# Shaping a minibinder for acyl-coenzyme A thioesterase 13

How does a small protein grip a surface that offers greasy side chains, acidic groups and exposed backbone side by side? Burying hydrocarbon is generally favorable, but each polar group that gives up its water needs a new partner. That is the problem at this site on acyl-coenzyme A thioesterase 13 from Petrosaviidae.

The target sequence: MGEDEGDSKGAAARRWLESMVAKPPSQPSSSSTSRVVGDGGFFNALTLWDLRVSLTHAGRALCSFRVPRHLTDSDGNWIPGAMSTVIDLVGAAAILSEKGELRVSADMDITYLSPAKIDDEVEVDARVLGHKGRVSAVLVELRKKRNGERVALGKLWMASGRPLIKSSKL

The starting minibinder, 67 residues long: MRMRPKYVDPEIPKNNQPAIDWLDEEYEERIKELREAGDEEGIRAAQAEYRQLRFKWEVAGQAPPEQ

A model of the two together, with the target as the first chain:
Amino acid sequence: MGEDEGDSKGAAARRWLESMVAKPPSQPSSSSTSRVVGDGGFFNALTLWDLRVSLTHAGRALCSFRVPRHLTDSDGNWIPGAMSTVIDLVGAAAILSEKGELRVSADMDITYLSPAKIDDEVEVDARVLGHKGRVSAVLVELRKKRNGERVALGKLWMASGRPLIKSSKL
Amino acid sequence: MRMRPKYVDPEIPKNNQPAIDWLDEEYEERIKELREAGDEEGIRAAQAEYRQLRFKWEVAGQAPPEQ
Repeated sequence: MGEDEGDSKGAAARRWLESMVAKPPSQPSSSSTSRVVGDGGFFNALTLWDLRVSLTHAGRALCSFRVPRHLTDSDGNWIPGAMSTVIDLVGAAAILSEKGELRVSADMDITYLSPAKIDDEVEVDARVLGHKGRVSAVLVELRKKRNGERVALGKLWMASGRPLIKSSKL
Repeated sequence: MRMRPKYVDPEIPKNNQPAIDWLDEEYEERIKELREAGDEEGIRAAQAEYRQLRFKWEVAGQAPPEQ
């Protein structure tokens, strides 16, 4: 297979997600959140942590994520709020990889099926189901990487925001 | 935005208050850092990001499936 230079939307979606991931600081720190350096927002970096992008292409975004202690309850269970945030952001990346524009959730229907623990590796698999006008339907699955056990399913209805308007019209 | 969480497994935590308390503390520290740096746009962006995140965490923790 020759080189493919044509997937600009996939590359943009990968860069967008990677801009929000926590990055190690250049110098060690004693704080549990000391590695939080993210260009796409401080709190997104706390939630995505060290999320790694495997694929962003044609309406799919596939990522992996290790559950960090700071996103768990006292029993070591990954909290649903953090799960819903990962679902939302990776779902947006799936749309970006197909349409080249960012959409935001108007509606999130999430079923939490089983817990994930500290240090579990989880796959985040988002797929665009379809579009109608300025609204997209996206399905996001969270599953344990080790055995495929489904952790959560999210169905998102994501609406187009106002795109940037070129100044050439004025 | 509407969120409709449904919980199948009872071991999934529904009481997110400790996590929300942690998030509120991280928010206050972040705002303090930005204020000391004089970064007004940073403060506005952090507030908006935090509000969206806190909303998701609150809704996920307070709406268990009953029916």

The binder's first strand pairs with the target strand running from Ala106 to Tyr112. A loop follows, then two helices that lie against target residues including Phe43, Ile79 and Thr85. Every structure and effect described here comes from a computed assessment of the interface, not from measurement.

Each variant is compared with the reference, the best design so far, which is initially the starting sequence. All changes are in the binder.

## Leucine 23 to arginine

Leu23, in the first helix, rests against target Phe43. What happens when it becomes arginine?

The change is predicted to weaken binding, and we keep leucine. The variant cannot be placed reliably on the target, so its contacts are unknown. A charged side chain probably makes a poorer cover for this ring than compact hydrocarbon does.

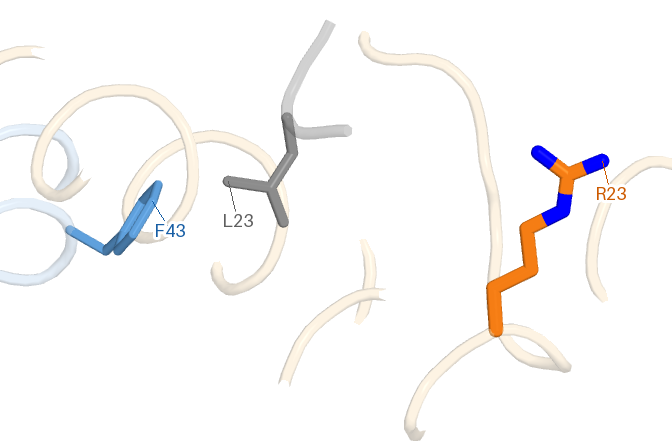
Leucine 23 (gray) to arginine (orange), overlaid on the reference pose beside target Phe43 (blue). These views use one predicted model apiece and draw its polar contacts as dashes; a bond that most other predictions lack is treated as absent in the text.

## Lysine 6 to aspartate

Lys6 forms backbone hydrogen bonds with target Ile110 and Tyr112. Does it matter if its side chain becomes aspartate?

It does: the change is predicted to be damaging and is dropped. No dependable structure emerges, but aspartate is generally a poor strand former, and target Asp109 nearby may repel it.

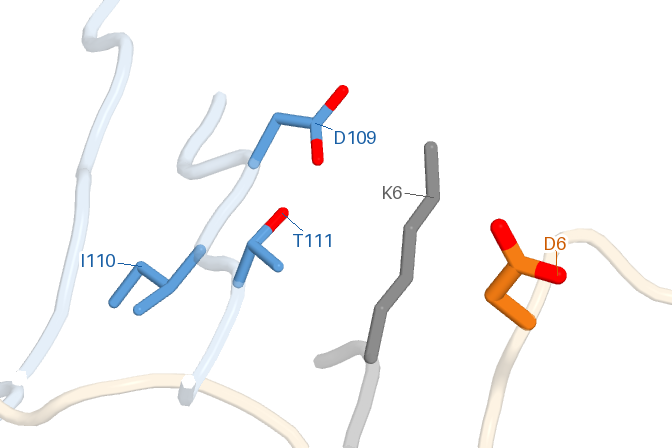
Lysine 6 to aspartate, overlaid on the reference pose with target Asp109, Ile110 and Thr111.

## Alanine 19 to serine, glutamate 49 to leucine

Ala19 touches target Ile79, while Glu49 lies against target Gly41 and Phe43 and hydrogen bonds to the backbone of Phe42, Phe43 and Asn44. What if serine takes position 19 and leucine position 49?

Binding is predicted to weaken, so neither stays. The complex is too uncertain to inspect. Leucine's side chain cannot form hydrogen bonds, and serine puts a hydroxyl against hydrocarbon, so either could be responsible.

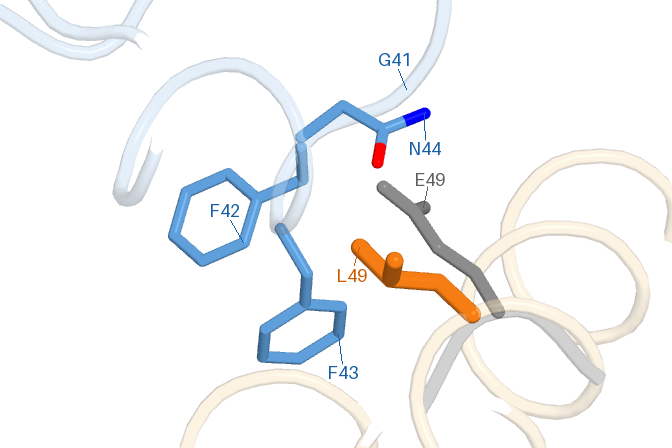
Glutamate 49 to leucine, overlaid on the reference pose with target Gly41 through Asn44.

## Lysine 56 to tyrosine, tryptophan 57 to lysine

Lys56 makes a salt bridge to target Asp88. Trp57 nestles among target Leu71, Ile79, Gly81 and Ala82, hydrogen bonding to Thr85 and the Gly81 backbone. Can ring and charge trade places, with tyrosine at 56 and lysine at 57?

The pair is predicted to be damaging, and the reference stands. With no trustworthy geometry, we can only suspect that lysine fails to fill the largely nonpolar space left by tryptophan; tyrosine may contribute too.

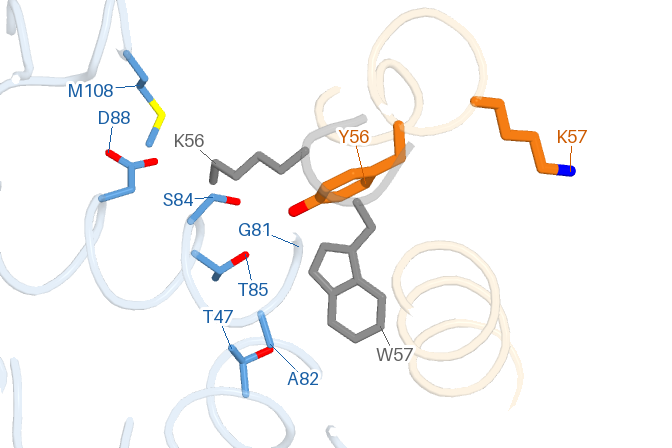
Lysine 56 to tyrosine and tryptophan 57 to lysine, overlaid on the reference pose near target Gly81, Thr85 and Asp88.

## Isoleucine 12 to asparagine

From the binder's loop, Ile12 contacts target Tyr112, Leu113, Ser114 and Pro115. How does asparagine, similar in size but polar, fare here?

Asparagine is predicted to weaken binding and is set aside. The binder's placement becomes unclear, which suggests that a nonpolar side chain helps fasten this loop to the target.

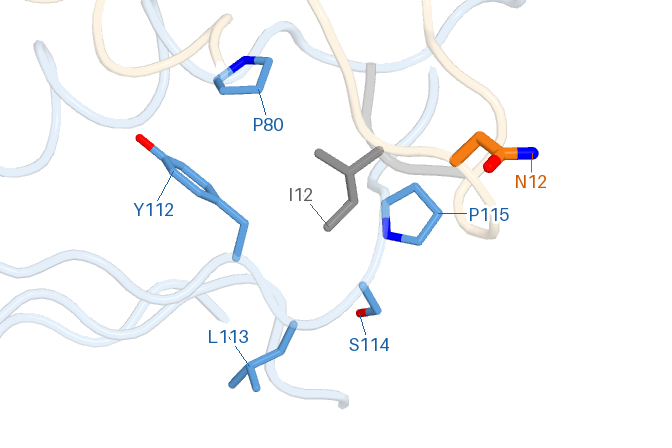
Isoleucine 12 to asparagine, overlaid on the reference pose with target Pro80 and Tyr112 through Pro115.

## Arginine 4 to glutamine, glutamate 26 to histidine

Arg4 forms a salt bridge with target Asp107 and pairs its backbone with Met108 and Ile110. Glu26, in the first helix, touches target Leu46. What follows when they become glutamine and histidine?

Together they are predicted to be damaging, and both are discarded. The new contacts cannot be read with confidence. Losing the salt bridge is a plausible cost, though we cannot separate it from the effect of histidine.

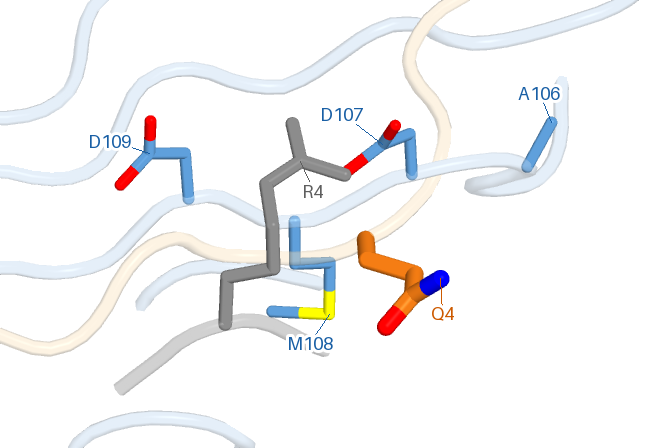
Arginine 4 to glutamine, overlaid on the reference pose with target Ala106 through Asp109.

## Asparagine 16 to glycine

Asn16, early in the first helix, only grazes target Ile79, Pro80 and Gly81. What does removing its side chain do?

Glycine is predicted to weaken binding, so asparagine remains. No clear binding arrangement is found. Glycine may loosen the helix, or the amide may offer more than its light contact suggests.

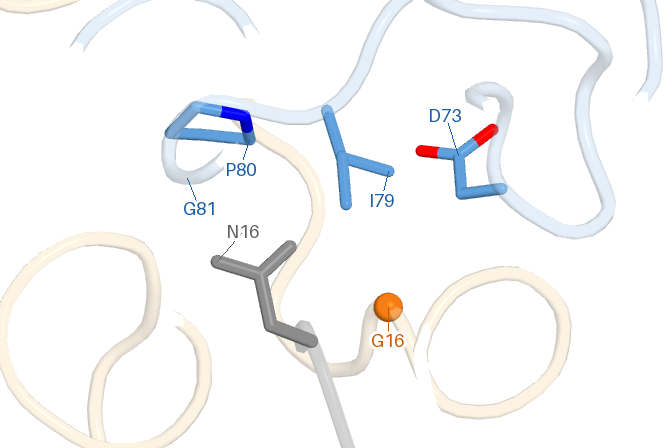
Asparagine 16 to glycine, with target Asp73, Ile79, Pro80 and Gly81.

## Glutamate 26 to aspartate, leucine 53 to isoleucine

Glu26 meets target Leu46, and Leu53, in the second helix, meets target Phe43 and Thr85. What comes of substituting their close relatives, aspartate and isoleucine?

Even this conservative pair is predicted to be damaging, and we leave it behind. The docking is uncertain, but aspartate has less reach and isoleucine branches closer to the backbone, so either might spoil the fit.

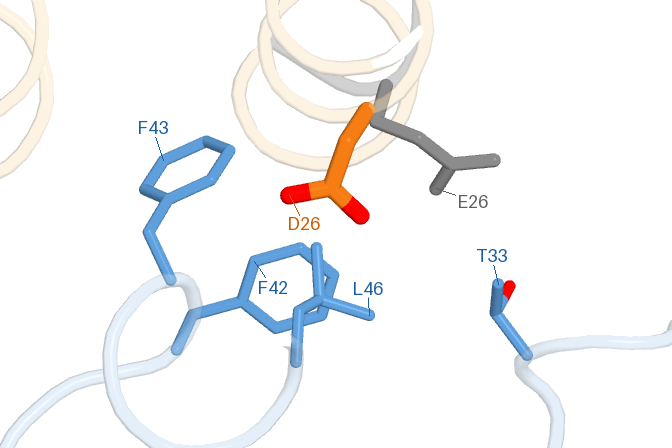
Glutamate 26 to aspartate, overlaid on the reference pose near target Phe42, Phe43 and Leu46.

## Alanine 46 to tryptophan

The binder's Ala46, in the second helix, just brushes target Phe43. What does a large tryptophan ring do there?

It is predicted to weaken binding, and alanine stays. The variant has no well-defined position on the target; perhaps the ring needs more room than this spot offers.

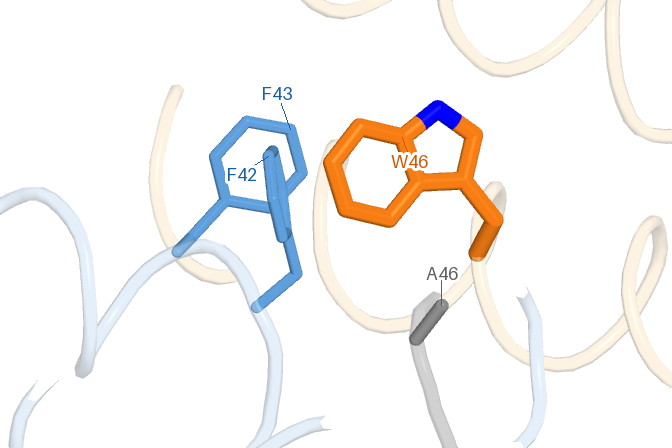
Alanine 46 to tryptophan, with target Phe42 and Phe43.

## Isoleucine 12 to leucine, arginine 30 to asparagine

Ile12 lies along target Tyr112 through Pro115, and Arg30, in the first helix, leans on target Phe42 and Phe43. How do leucine at 12 and asparagine at 30 compare?

They are predicted to be tolerated, with binding about unchanged, so we keep the existing reference. Leu12 retains target Leu113 and Ser114, while Asn30 touches target Phe42 and hydrogen bonds to Arg35. Elsewhere, binder Pro13 trades target Asp73 for Pro115, among other shifts. Gains and losses may cancel, with leucine preserving the loop's nonpolar character.

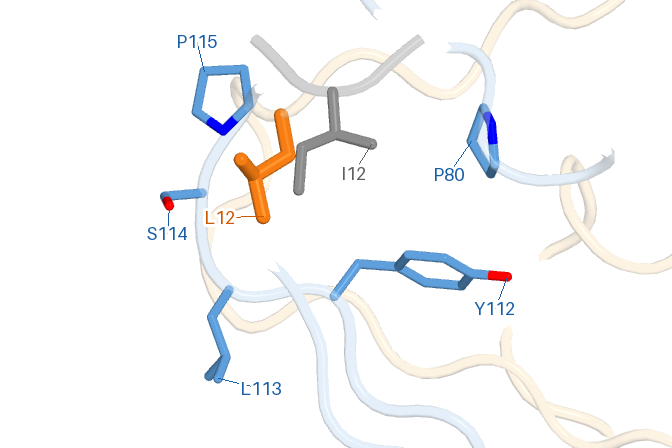
Isoleucine 12 to leucine, with target Pro80 and Tyr112 through Pro115.

## Glutamate 49 to asparagine

Glu49, in the second helix, sits against target Gly41 and Phe43 and bonds to the backbone from Phe42 to Asn44. What happens with the shorter, neutral asparagine?

This change is predicted to strengthen binding, and the variant becomes the reference. Asn49 still touches target Gly41 and Phe43, keeps the bonds to the Phe42 and Phe43 backbone, and now bonds to the Asn44 side chain. Binder Trp22 gains target Leu71, while Leu53 loses target Thr85. An amide both donates and accepts hydrogen bonds, which may suit the start of this target helix without the cost of partly burying a charge.

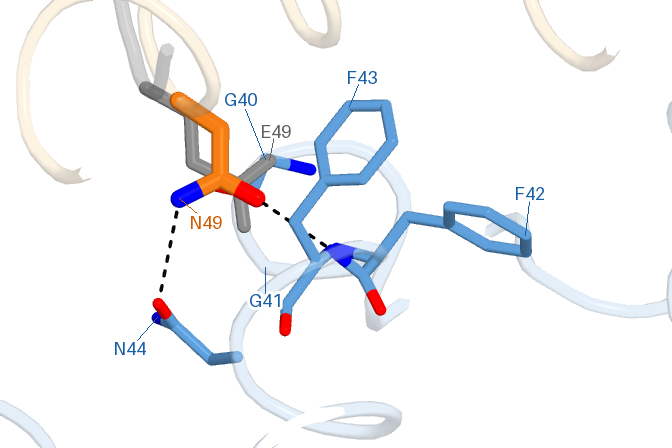
Glutamate 49 to asparagine, with target Gly40 through Asn44.

## Asparagine 16 to leucine, tyrosine 27 to phenylalanine

In this reference, Asn16 touches target Ile79 and hydrogen bonds to the Gly81 backbone, and Tyr27 contacts target Phe43. What if both become more hydrophobic, as leucine and phenylalanine?

The combination is predicted to be damaging and is not kept. Leu16 contacts target Ile79 and Pro80 but lacks the hydrogen bond, while Phe27 still meets target Phe43. Binder Trp22 and Asn49 also lose target Leu71 and Gly41, respectively. Alongside the glycine result, this suggests that the amide at 16 is useful, although tyrosine's hydroxyl could matter too.

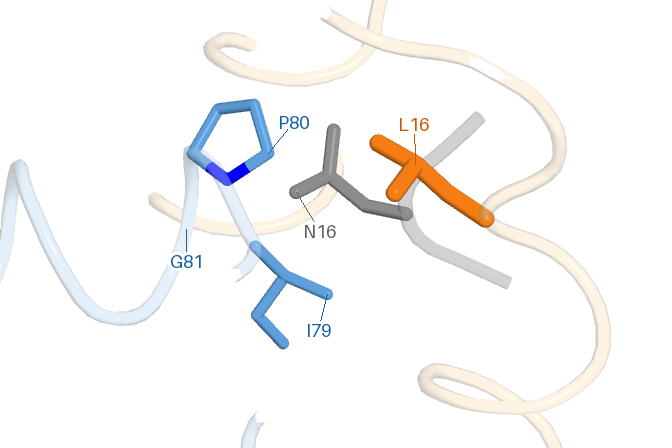
Asparagine 16 to leucine, with target Ile79, Pro80 and Gly81.

## Glycine 61 to lysine

Gly61, late in the second helix, has no consistent contact with the target. Does lysine make a difference there?

Binding is predicted to weaken, so we retain glycine. Lys61 finds no steady partner either, yet other contacts shift: binder Asn16 loses its bond to target Gly81, for example, while Trp57 gains target Ile79. The contacts offer no direct explanation.

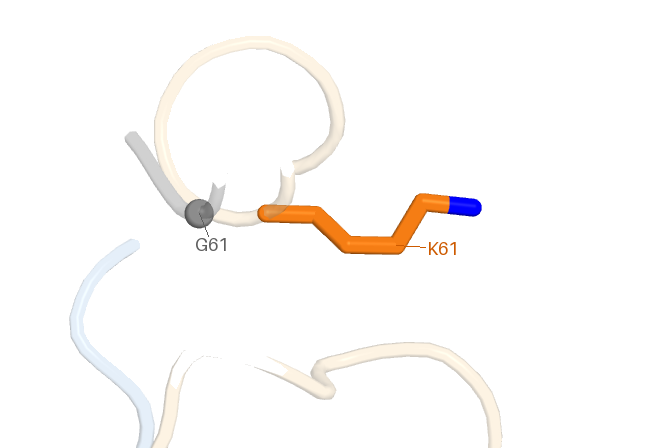
Glycine 61 to lysine, with no target residue close enough to draw.

## Arginine 2 to tyrosine, leucine 23 to threonine

Arg2 pairs its backbone with target Ala106 and Met108, and Leu23 covers target Phe43. What do we expect from tyrosine at 2 and threonine at 23?

This pair is predicted to be severely damaging, and the reference holds. No credible complex emerges. Threonine, like arginine earlier, may be too polar for target Phe43, and it favors helices less than leucine does, but tyrosine's share is unknown.

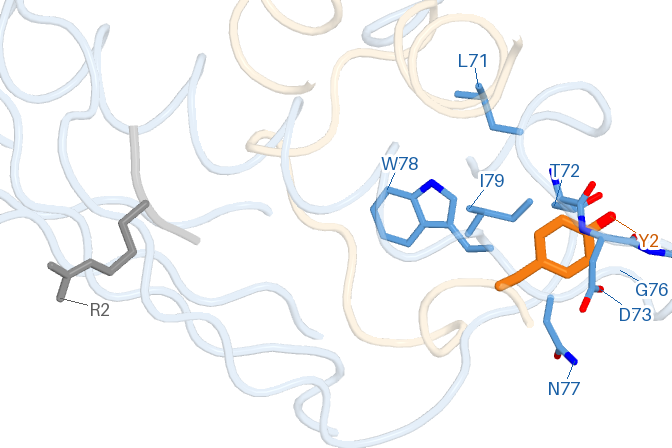
Arginine 2 to tyrosine, overlaid on the reference pose with target residues including Leu71, Asp73, Trp78 and Ile79.

## Arginine 30 to lysine, lysine 56 to methionine

Arg30 lies across target Phe42 and Phe43, while Lys56 touches target Asp88 and forms a salt bridge with it. What is the effect of lysine at 30 and methionine at 56?

The pair is predicted to be advantageous, and both join Asn49 in the reference. Lys30 keeps both rings, and Met56 gives up the salt bridge to lie against target Thr85 and Asp88. Binder Met3 gains target Ser84, and binder Ala46 gains both phenylalanines. Nonpolar packing may repay the lost charge pair, though neither change is tested alone.

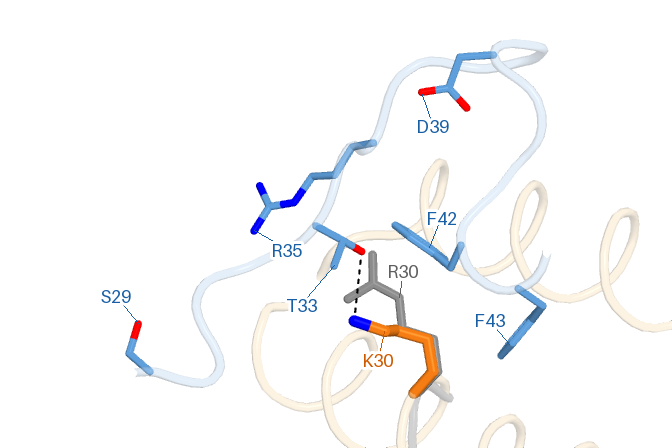
Arginine 30 to lysine, with target residues including Arg35, Asp39, Phe42 and Phe43.

## Leucine 34 to methionine, glutamate 66 to alanine

Leu34, in the first helix, touches target Phe42, whereas Glu66, in the tail, has no regular target partner. How does the binder respond to methionine at 34 and alanine at 66?

These changes are predicted to strengthen binding, and both are carried forward. Neither new residue makes a lasting target contact, and binder Glu26 and Ala46 lose touch with target Phe43. The contacts do not explain this gain.

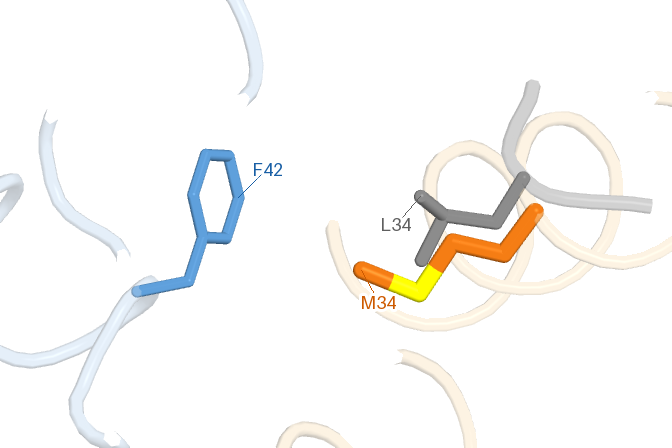
Leucine 34 to methionine, with target Phe42.

## The resulting design and what the target wants

The best design overall: MRMRPKYVDPEIPKNNQPAIDWLDEEYEEKIKEMREAGDEEGIRAAQANYRQLRFMWEVAGQAPPAQ

It carries arginine 30 to lysine, leucine 34 to methionine, glutamate 49 to asparagine, lysine 56 to methionine and glutamate 66 to alanine. Together these are predicted to strengthen binding greatly over the start, and the interface is modelled with confidence.

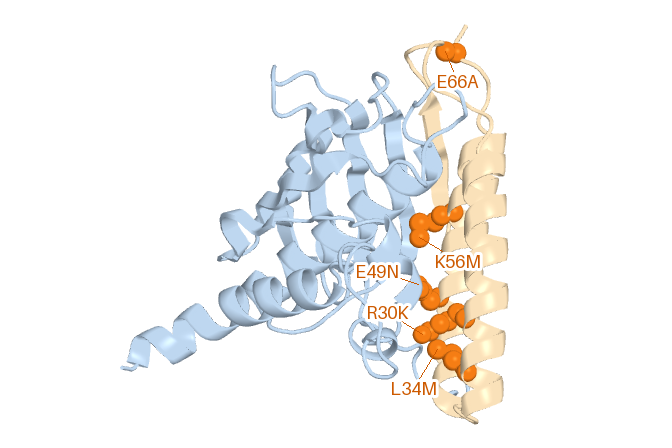
The whole final complex, with the target pale blue, the binder pale orange and side chains that differ from the start as orange spheres.

The predictions favor a binder whose backbone at positions 2, 4, 6 and 8 pairs with the target strand, with Arg4 facing target Asp107 and a nonpolar residue at 12 holding the loop. They favor hydrophobic cover for target Phe43 from Leu23, Tyr27, Tyr50 and Leu53, with Trp22 against target Leu46 and Trp57 beside target Gly81. Several of these roles rest on modelled contacts rather than isolated changes.

Where the helices meet target backbone, the predictions favor small amides, most clearly Asn49 and probably Asn16. Lys30 with Met56, which finally rests on target Ser84, is favored as a pair, so the salt bridge to target Asp88 appears dispensable. Met34 with Ala66 is also favored, for reasons that remain unclear.

They disfavor arginine at 23, asparagine at 12, aspartate at 6, glycine at 16, tryptophan at 46 and lysine at 61. On the whole, the predictions favor well-fitted hydrocarbon over this target's greasy patches and hydrogen bonding partners for its exposed backbone.